# A nanobody at the strand and helices of a DUF4258 protein

Let's begin with one phenylalanine. It sits on a strand of our target, a DUF4258 domain-containing protein from Spirosomataceae, and offers a binder two things: a backbone for hydrogen bonding and a ring for nonpolar contact.

Here is the target: MANRSHFKFSTHALEQMFIREISAEEIMEVIYDPDAIYKEENEHLIYQKVLTRNGADFLYRVFVNPDKIPNLIKTAYRTSKINKYL

And here is the starting nanobody: QVQLVESGGGLVQAGGSLRLSCAASGFTLSDYAAWWYRQAPGKEREWVAAIYDDGSGAWYADSVKGRFTISRDNAKNTVYLQMNSLKPEDTAVYYCNVVSVYVDEPYPEYWGQGTQVTVSA

Every structure and every verdict on binding here is a computational prediction, with nothing measured. Numbering runs sequentially along each chain, without an antibody scheme.

Our phenylalanine is the target's F9. In the nanobody's CDR3 loop, V101 and V103 pair backbones with the target's F9 and F7. Nearby, the binder's W35, Y37, Y52 and W59 cover a helical patch made of target residues T11, L14, E15 and F18. Each trial alters the best design so far, which we call the baseline.

## Where the strand meets the helix

Trial 1 is Y52Q/S56N, both in CDR2. The tyrosine hydrogen-bonds to the backbone of the target's F9 and rests against S10, T11 and L14, while the serine only grazes T11. Predicted binding is reduced, and no reliable placement emerges. Glutamine can hydrogen-bond, but it may cover this junction less well than a ring.

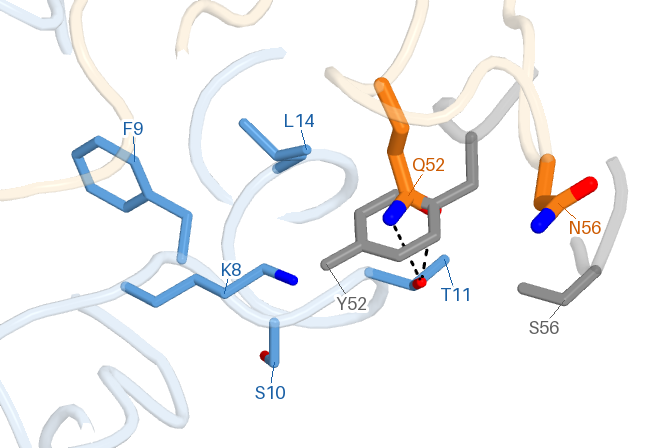
Y52Q/S56N near target residues F9, T11 and L14, with old side chains gray, new ones orange and the target's residues blue. In every panel, a dashed line is a polar contact in that particular model; the text goes by what most predictions agree on, which may be fewer bonds.

Trial 2 is Y52R/G57Y/V101D/Y102H. Binder G57 has no regular partner, but V101 and Y102 both lean on the target's K8, and Y102 also reaches P70. Predicted affinity is far lower, and the binding position is uncertain. Aspartate might seem a natural partner for K8, but it favors strands much less than valine does, which could disturb the pairing.

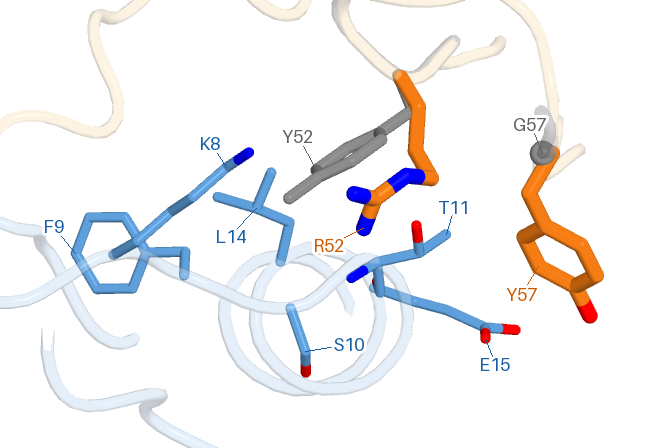
Y52R/G57Y, laid onto the baseline pose, beside target residues F9, T11, L14 and E15.

Trial 3, Y52R/D104E, combines that arginine with a longer acid in place of the aspartate that touches and hydrogen-bonds to the target's Y32. It comes out behind in the prediction. With no dependable model of the complex, we cannot tell which end of the interface is responsible.

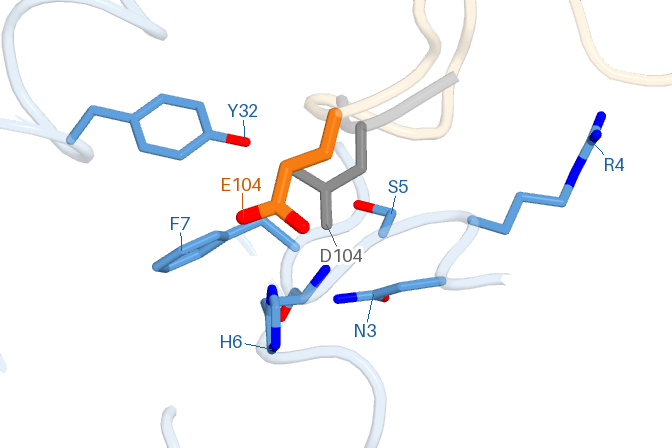
D104E with target residues S5, H6, F7 and Y32.

## CDR3 along the target's strand

Trial 4 is A33F/G57E/V101T/Y102I. The binder's A33, in CDR1, just brushes the target's L14, and V101 and Y102 lie along K8. The variant is inferior by the score and has no settled pose. Threonine and isoleucine both suit strands, so that preference evidently guarantees little. A ring at 33 may also crowd L14.

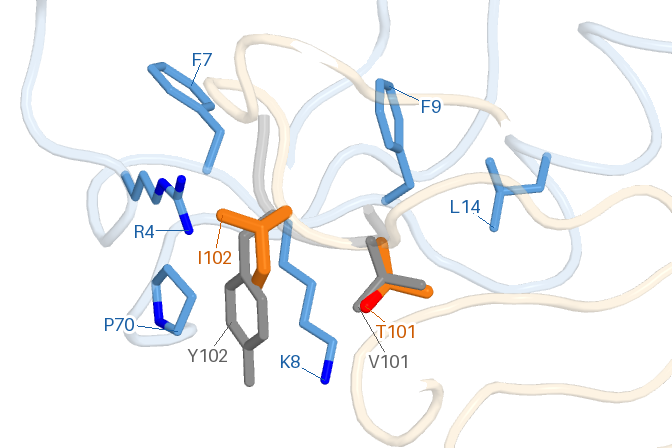
V101T/Y102I among target residues F7, K8, F9 and P70.

In trial 5, V101A/E109Y trims the valine lying against the target's K8 and replaces a CDR3 glutamate with no consistent contact. Predicted affinity drops, and the placement is doubtful. Alanine keeps the backbone groups that pair with F9, so the valine's side chain may matter too, though the new tyrosine could be responsible instead.

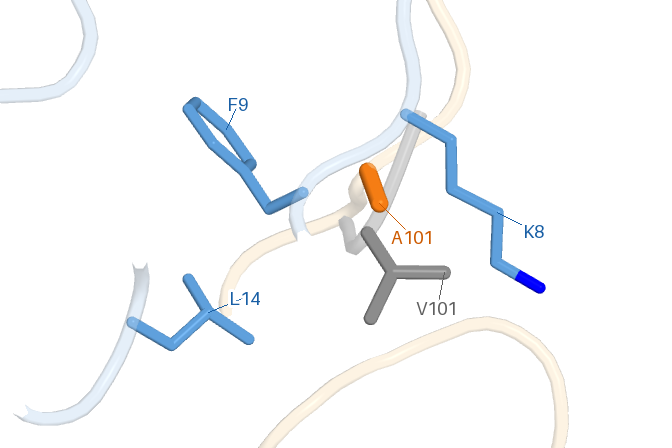
V101A, superimposed on the baseline pose, with target residues K8, F9 and L14.

Trial 6 is Y52R/Y102K/V103T/D104S. The position new to us is binder V103, which nestles against the target's F7, F9 and M28, between the contacts of Y102 with K8 and D104 with Y32. Predicted binding is sharply reduced, with no trustworthy pose. Plausibly, a hydroxyl is unwelcome in that oily cluster, and a lysine at 102 is repelled by K8.

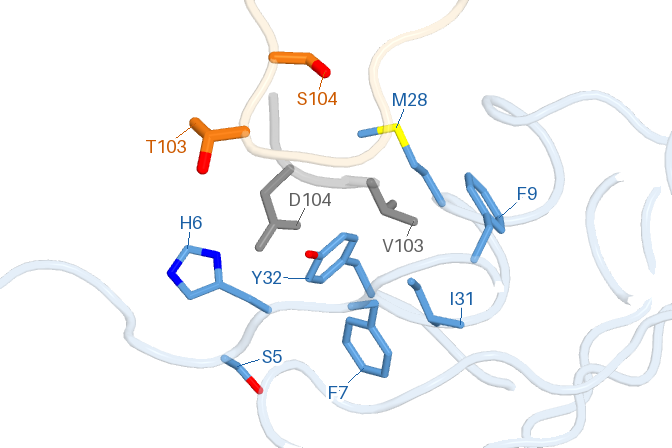
V103T/D104S, overlaid on the baseline pose, near target residues F7, F9, M28 and Y32.

Trial 7, W35L/Y102Q, replaces two aromatics: the CDR1 tryptophan covering the target's L14 and F18, and the tyrosine spanning K8 and P70. The design falls behind in the prediction and cannot be placed with confidence. Both new side chains are smaller, so lost surface is a reasonable guess.

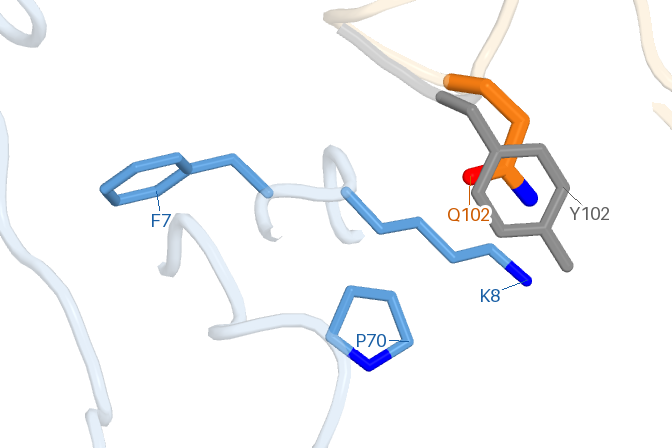
Y102Q beside target residues F7, K8 and P70.

Trial 8 is Y102L/D104G, at the binder's contacts with the target's K8, P70 and Y32. Predicted affinity is lower, and the docking is ambiguous. Leucine is nonpolar but lacks a flat face to lay along a lysine, and glycine may loosen the loop.

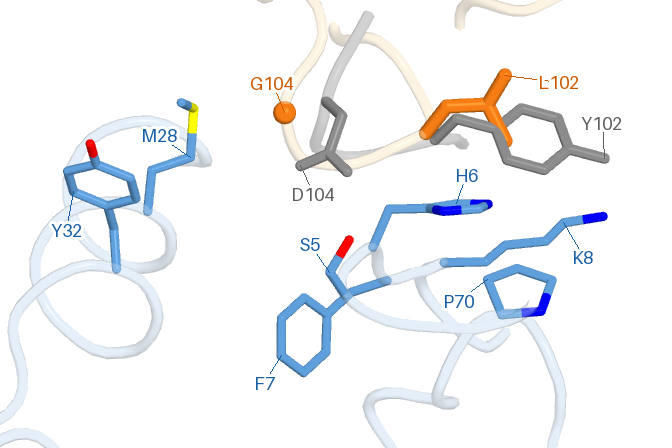
Y102L/D104G with target residues K8, Y32 and P70.

## The binder side chains around the target's L14

Trial 9 is A33S/Y52F/V101I/E109R. Binder A33 and Y52 adjoin the target's L14, V101 meets K8 and F9, and E109 has no fixed partner. By the score this variant is inferior, and its pose is unresolved. Phenylalanine lacks the hydroxyl for a hydrogen bond to F9, but three other replacements could share the cost.

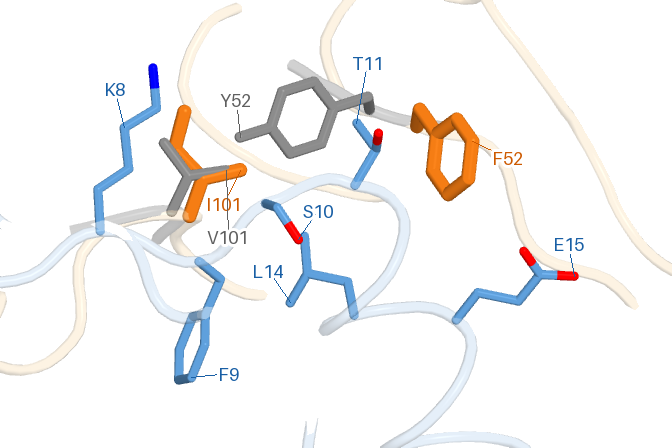
Y52F/V101I near target residues K8, F9, T11 and L14.

Trial 10, W35F/Y52H/W59Y/V101M, changes three rings facing the helix, including W59 over the target's T11 and E15, along with the valine paired to F9. Predicted binding is reduced, with no clear placement. All three rings shrink, which may leave the helix poorly covered.

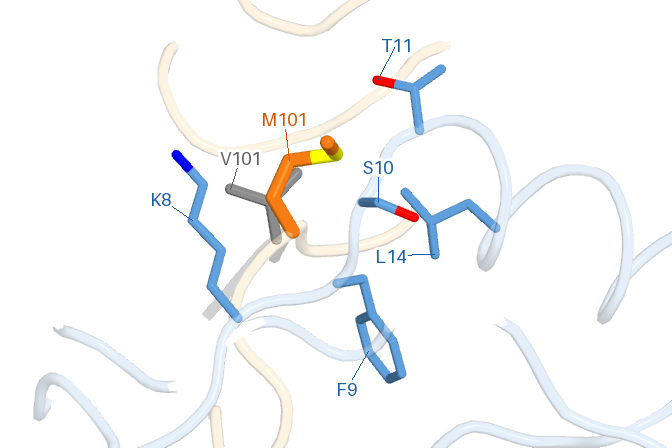
V101M with target residues K8, F9 and L14.

Trial 11 is A33Q/W35F/Y52D/V101I. The first three binder positions all border the target's L14, and the fourth sits at K8 and F9. This too comes out behind in the prediction, without a credible pose. An amide and a charge beside a leucine could be costly, since burying them strips away their water.

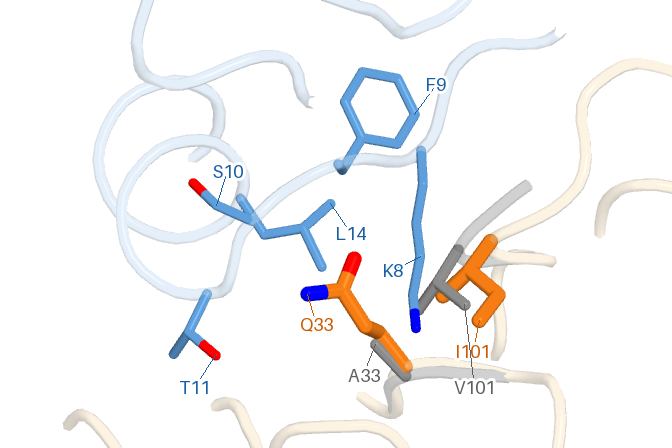
V101I/A33Q, laid onto the baseline pose, with target residues K8, F9 and L14.

## The rim of the interface

Trial 12 is G57F/S100N. The binder's glycine makes no lasting contact, and the serine only skims the target's F9. Predicted binding is essentially unchanged. The new phenylalanine rests on the target's T11, while the asparagine skims F9 as before. An added contact need not bring a gain, and we keep the starting design.

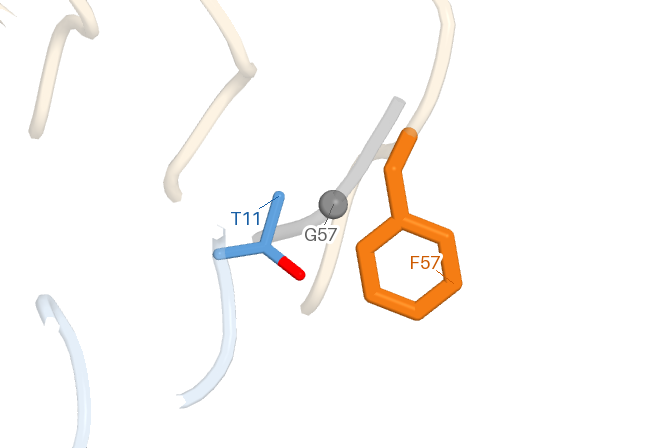
G57F beside the target's T11.

Trial 13 is Y52L/S56D/G57T/Y102K, altering the CDR2 stretch by the target's T11 and the tyrosine on K8 and P70. Predicted affinity is much lower, and the pose is indeterminate. Leucine cannot replace the tyrosine's hydrogen bond, and lysine again puts a positive charge by K8. Either might contribute.

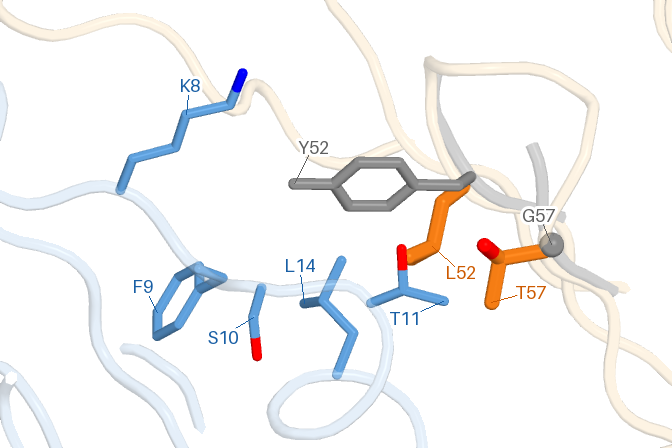
Y52L/G57T, superimposed on the baseline pose, near target residues F9, T11 and L14.

Trial 14 is D104T/E105D. Binder D104 hydrogen-bonds to the target's Y32, and E105 has no stable contact. Predicted binding is improved, and both replacements enter the baseline. T104 only brushes the target's S5 and M28, and D105 remains unengaged, but the binder's Y107 now lies against the target's F9 and A24. The benefit may therefore be indirect, with the loop settling onto nonpolar surface.

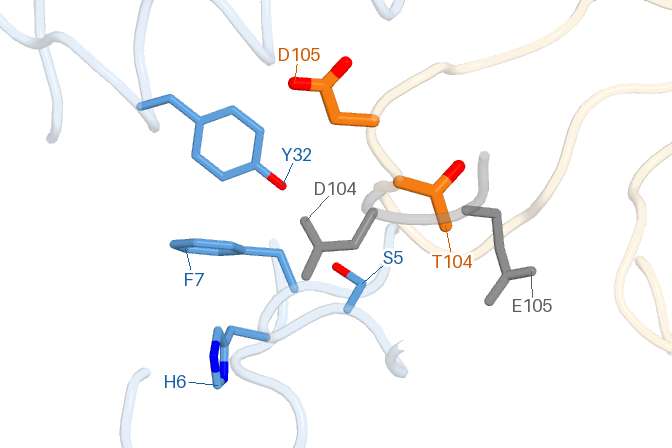
D104T/E105D near target residues S5, H6, F7 and Y32.

## The helix at the target's T11

Trial 15 is D31E/Y52W. In this baseline, binder D31 forms a salt bridge with the target's R4, and Y52 rests only on T11. The variant is inferior by the score, and no convincing pose appears. Tryptophan may be too bulky here, or the longer acid may misalign the salt bridge.

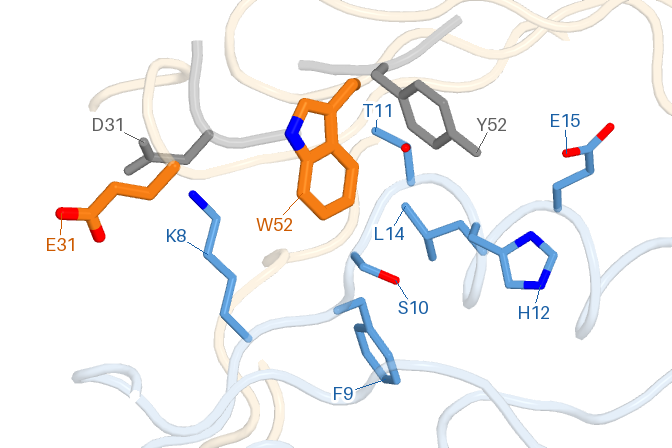
Y52W/D31E with target residues K8, F9, T11 and E15.

Trial 16, Y52N/P106N, replaces that same tyrosine on the target's T11 and a CDR3 proline with no steady partner. Predicted affinity is far higher, and we carry both forward. N52 hydrogen-bonds to T11, while N106 finds no regular contact. The pose also shifts: binder A33 settles against the target's L14, A50 against F18 and framework W47 against E21, as Y37 leaves F18.

Perhaps a short, neutral amide lets the helix sit closer while still offering a hydrogen bond. But the other replacements at 52 came with different companions, and removing a proline can reshape CDR3, so we cannot credit N52 alone.

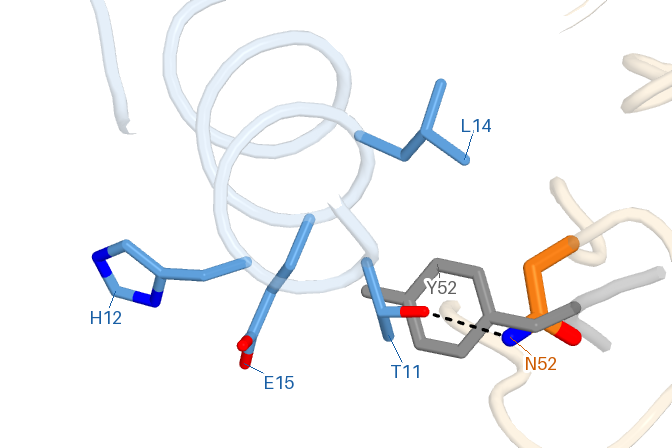
Y52N near target residues T11, H12, L14 and E15.

## The nonpolar patch around the target's M28

Trial 17 is V99I/V103I/Y107W/P108K, all in CDR3. V99 touches the target's A24, and Y107 covers A24 and M28. V103 pairs with the backbone of H6 and F7 and contacts F7, F9, M28 and Y32, while P108 has no consistent partner. The variant comes out ahead in the prediction and becomes the baseline.

I99 now reaches the target's F9 as well, and I103 adds I31, keeping the backbone bond to F7 but losing the one to H6. W107 keeps the same partners, and K108 gains none. Slightly larger nonpolar side chains probably fill this patch better, though their separate contributions are unknown.

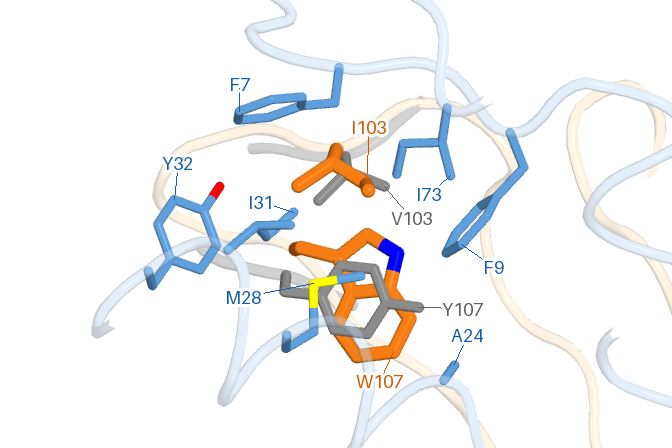
V103I/Y107W among target residues F7, F9, A24, M28, I31 and Y32.

## What this target wants

The best design overall carries Y52N/V99I/V103I/D104T/E105D/P106N/Y107W/P108K. Its modelled interface is confident, and its predicted binding is greatly improved over the start.

Here is its sequence: QVQLVESGGGLVQAGGSLRLSCAASGFTLSDYAAWWYRQAPGKEREWVAAINDDGSGAWYADSVKGRFTISRDNAKNTVYLQMNSLKPEDTAVYYCNVISVYITDNWKEYWGQGTQVTVSA

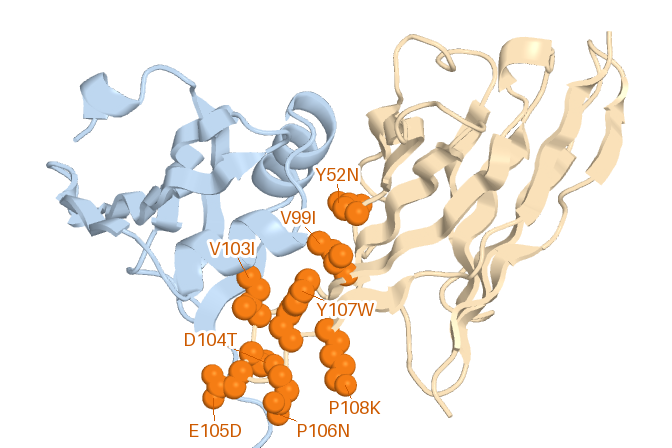
The final complex, with the target pale blue, the binder pale orange and side chains that differ from the start as orange spheres.

The predictions favor a CDR3 that pairs with the target's strand through binder positions 101 and 103, with valine at 101 and tyrosine at 102 against K8 and P70. They favor isoleucines at 99 and 103 and tryptophan at 107 over the target's F9, A24 and M28. Threonine fits at 104, where the model shows a backbone hydrogen bond to the target's Y32.

Against the target's L14 and F18, the favored binder has tryptophans at 35, 47 and 59, alanines at 33 and 50, and a short polar asparagine at 52 bonding to T11. The binder's E109 lies close to the target's E25, a possible repulsion that remains in the model.

The predictions argue against shrinking the tryptophans at 35 and 59, putting charge at 52, 101 or 102, or adding polarity at 103. Those cautions come from combined replacements, so treat them as leanings, none proven for a single position.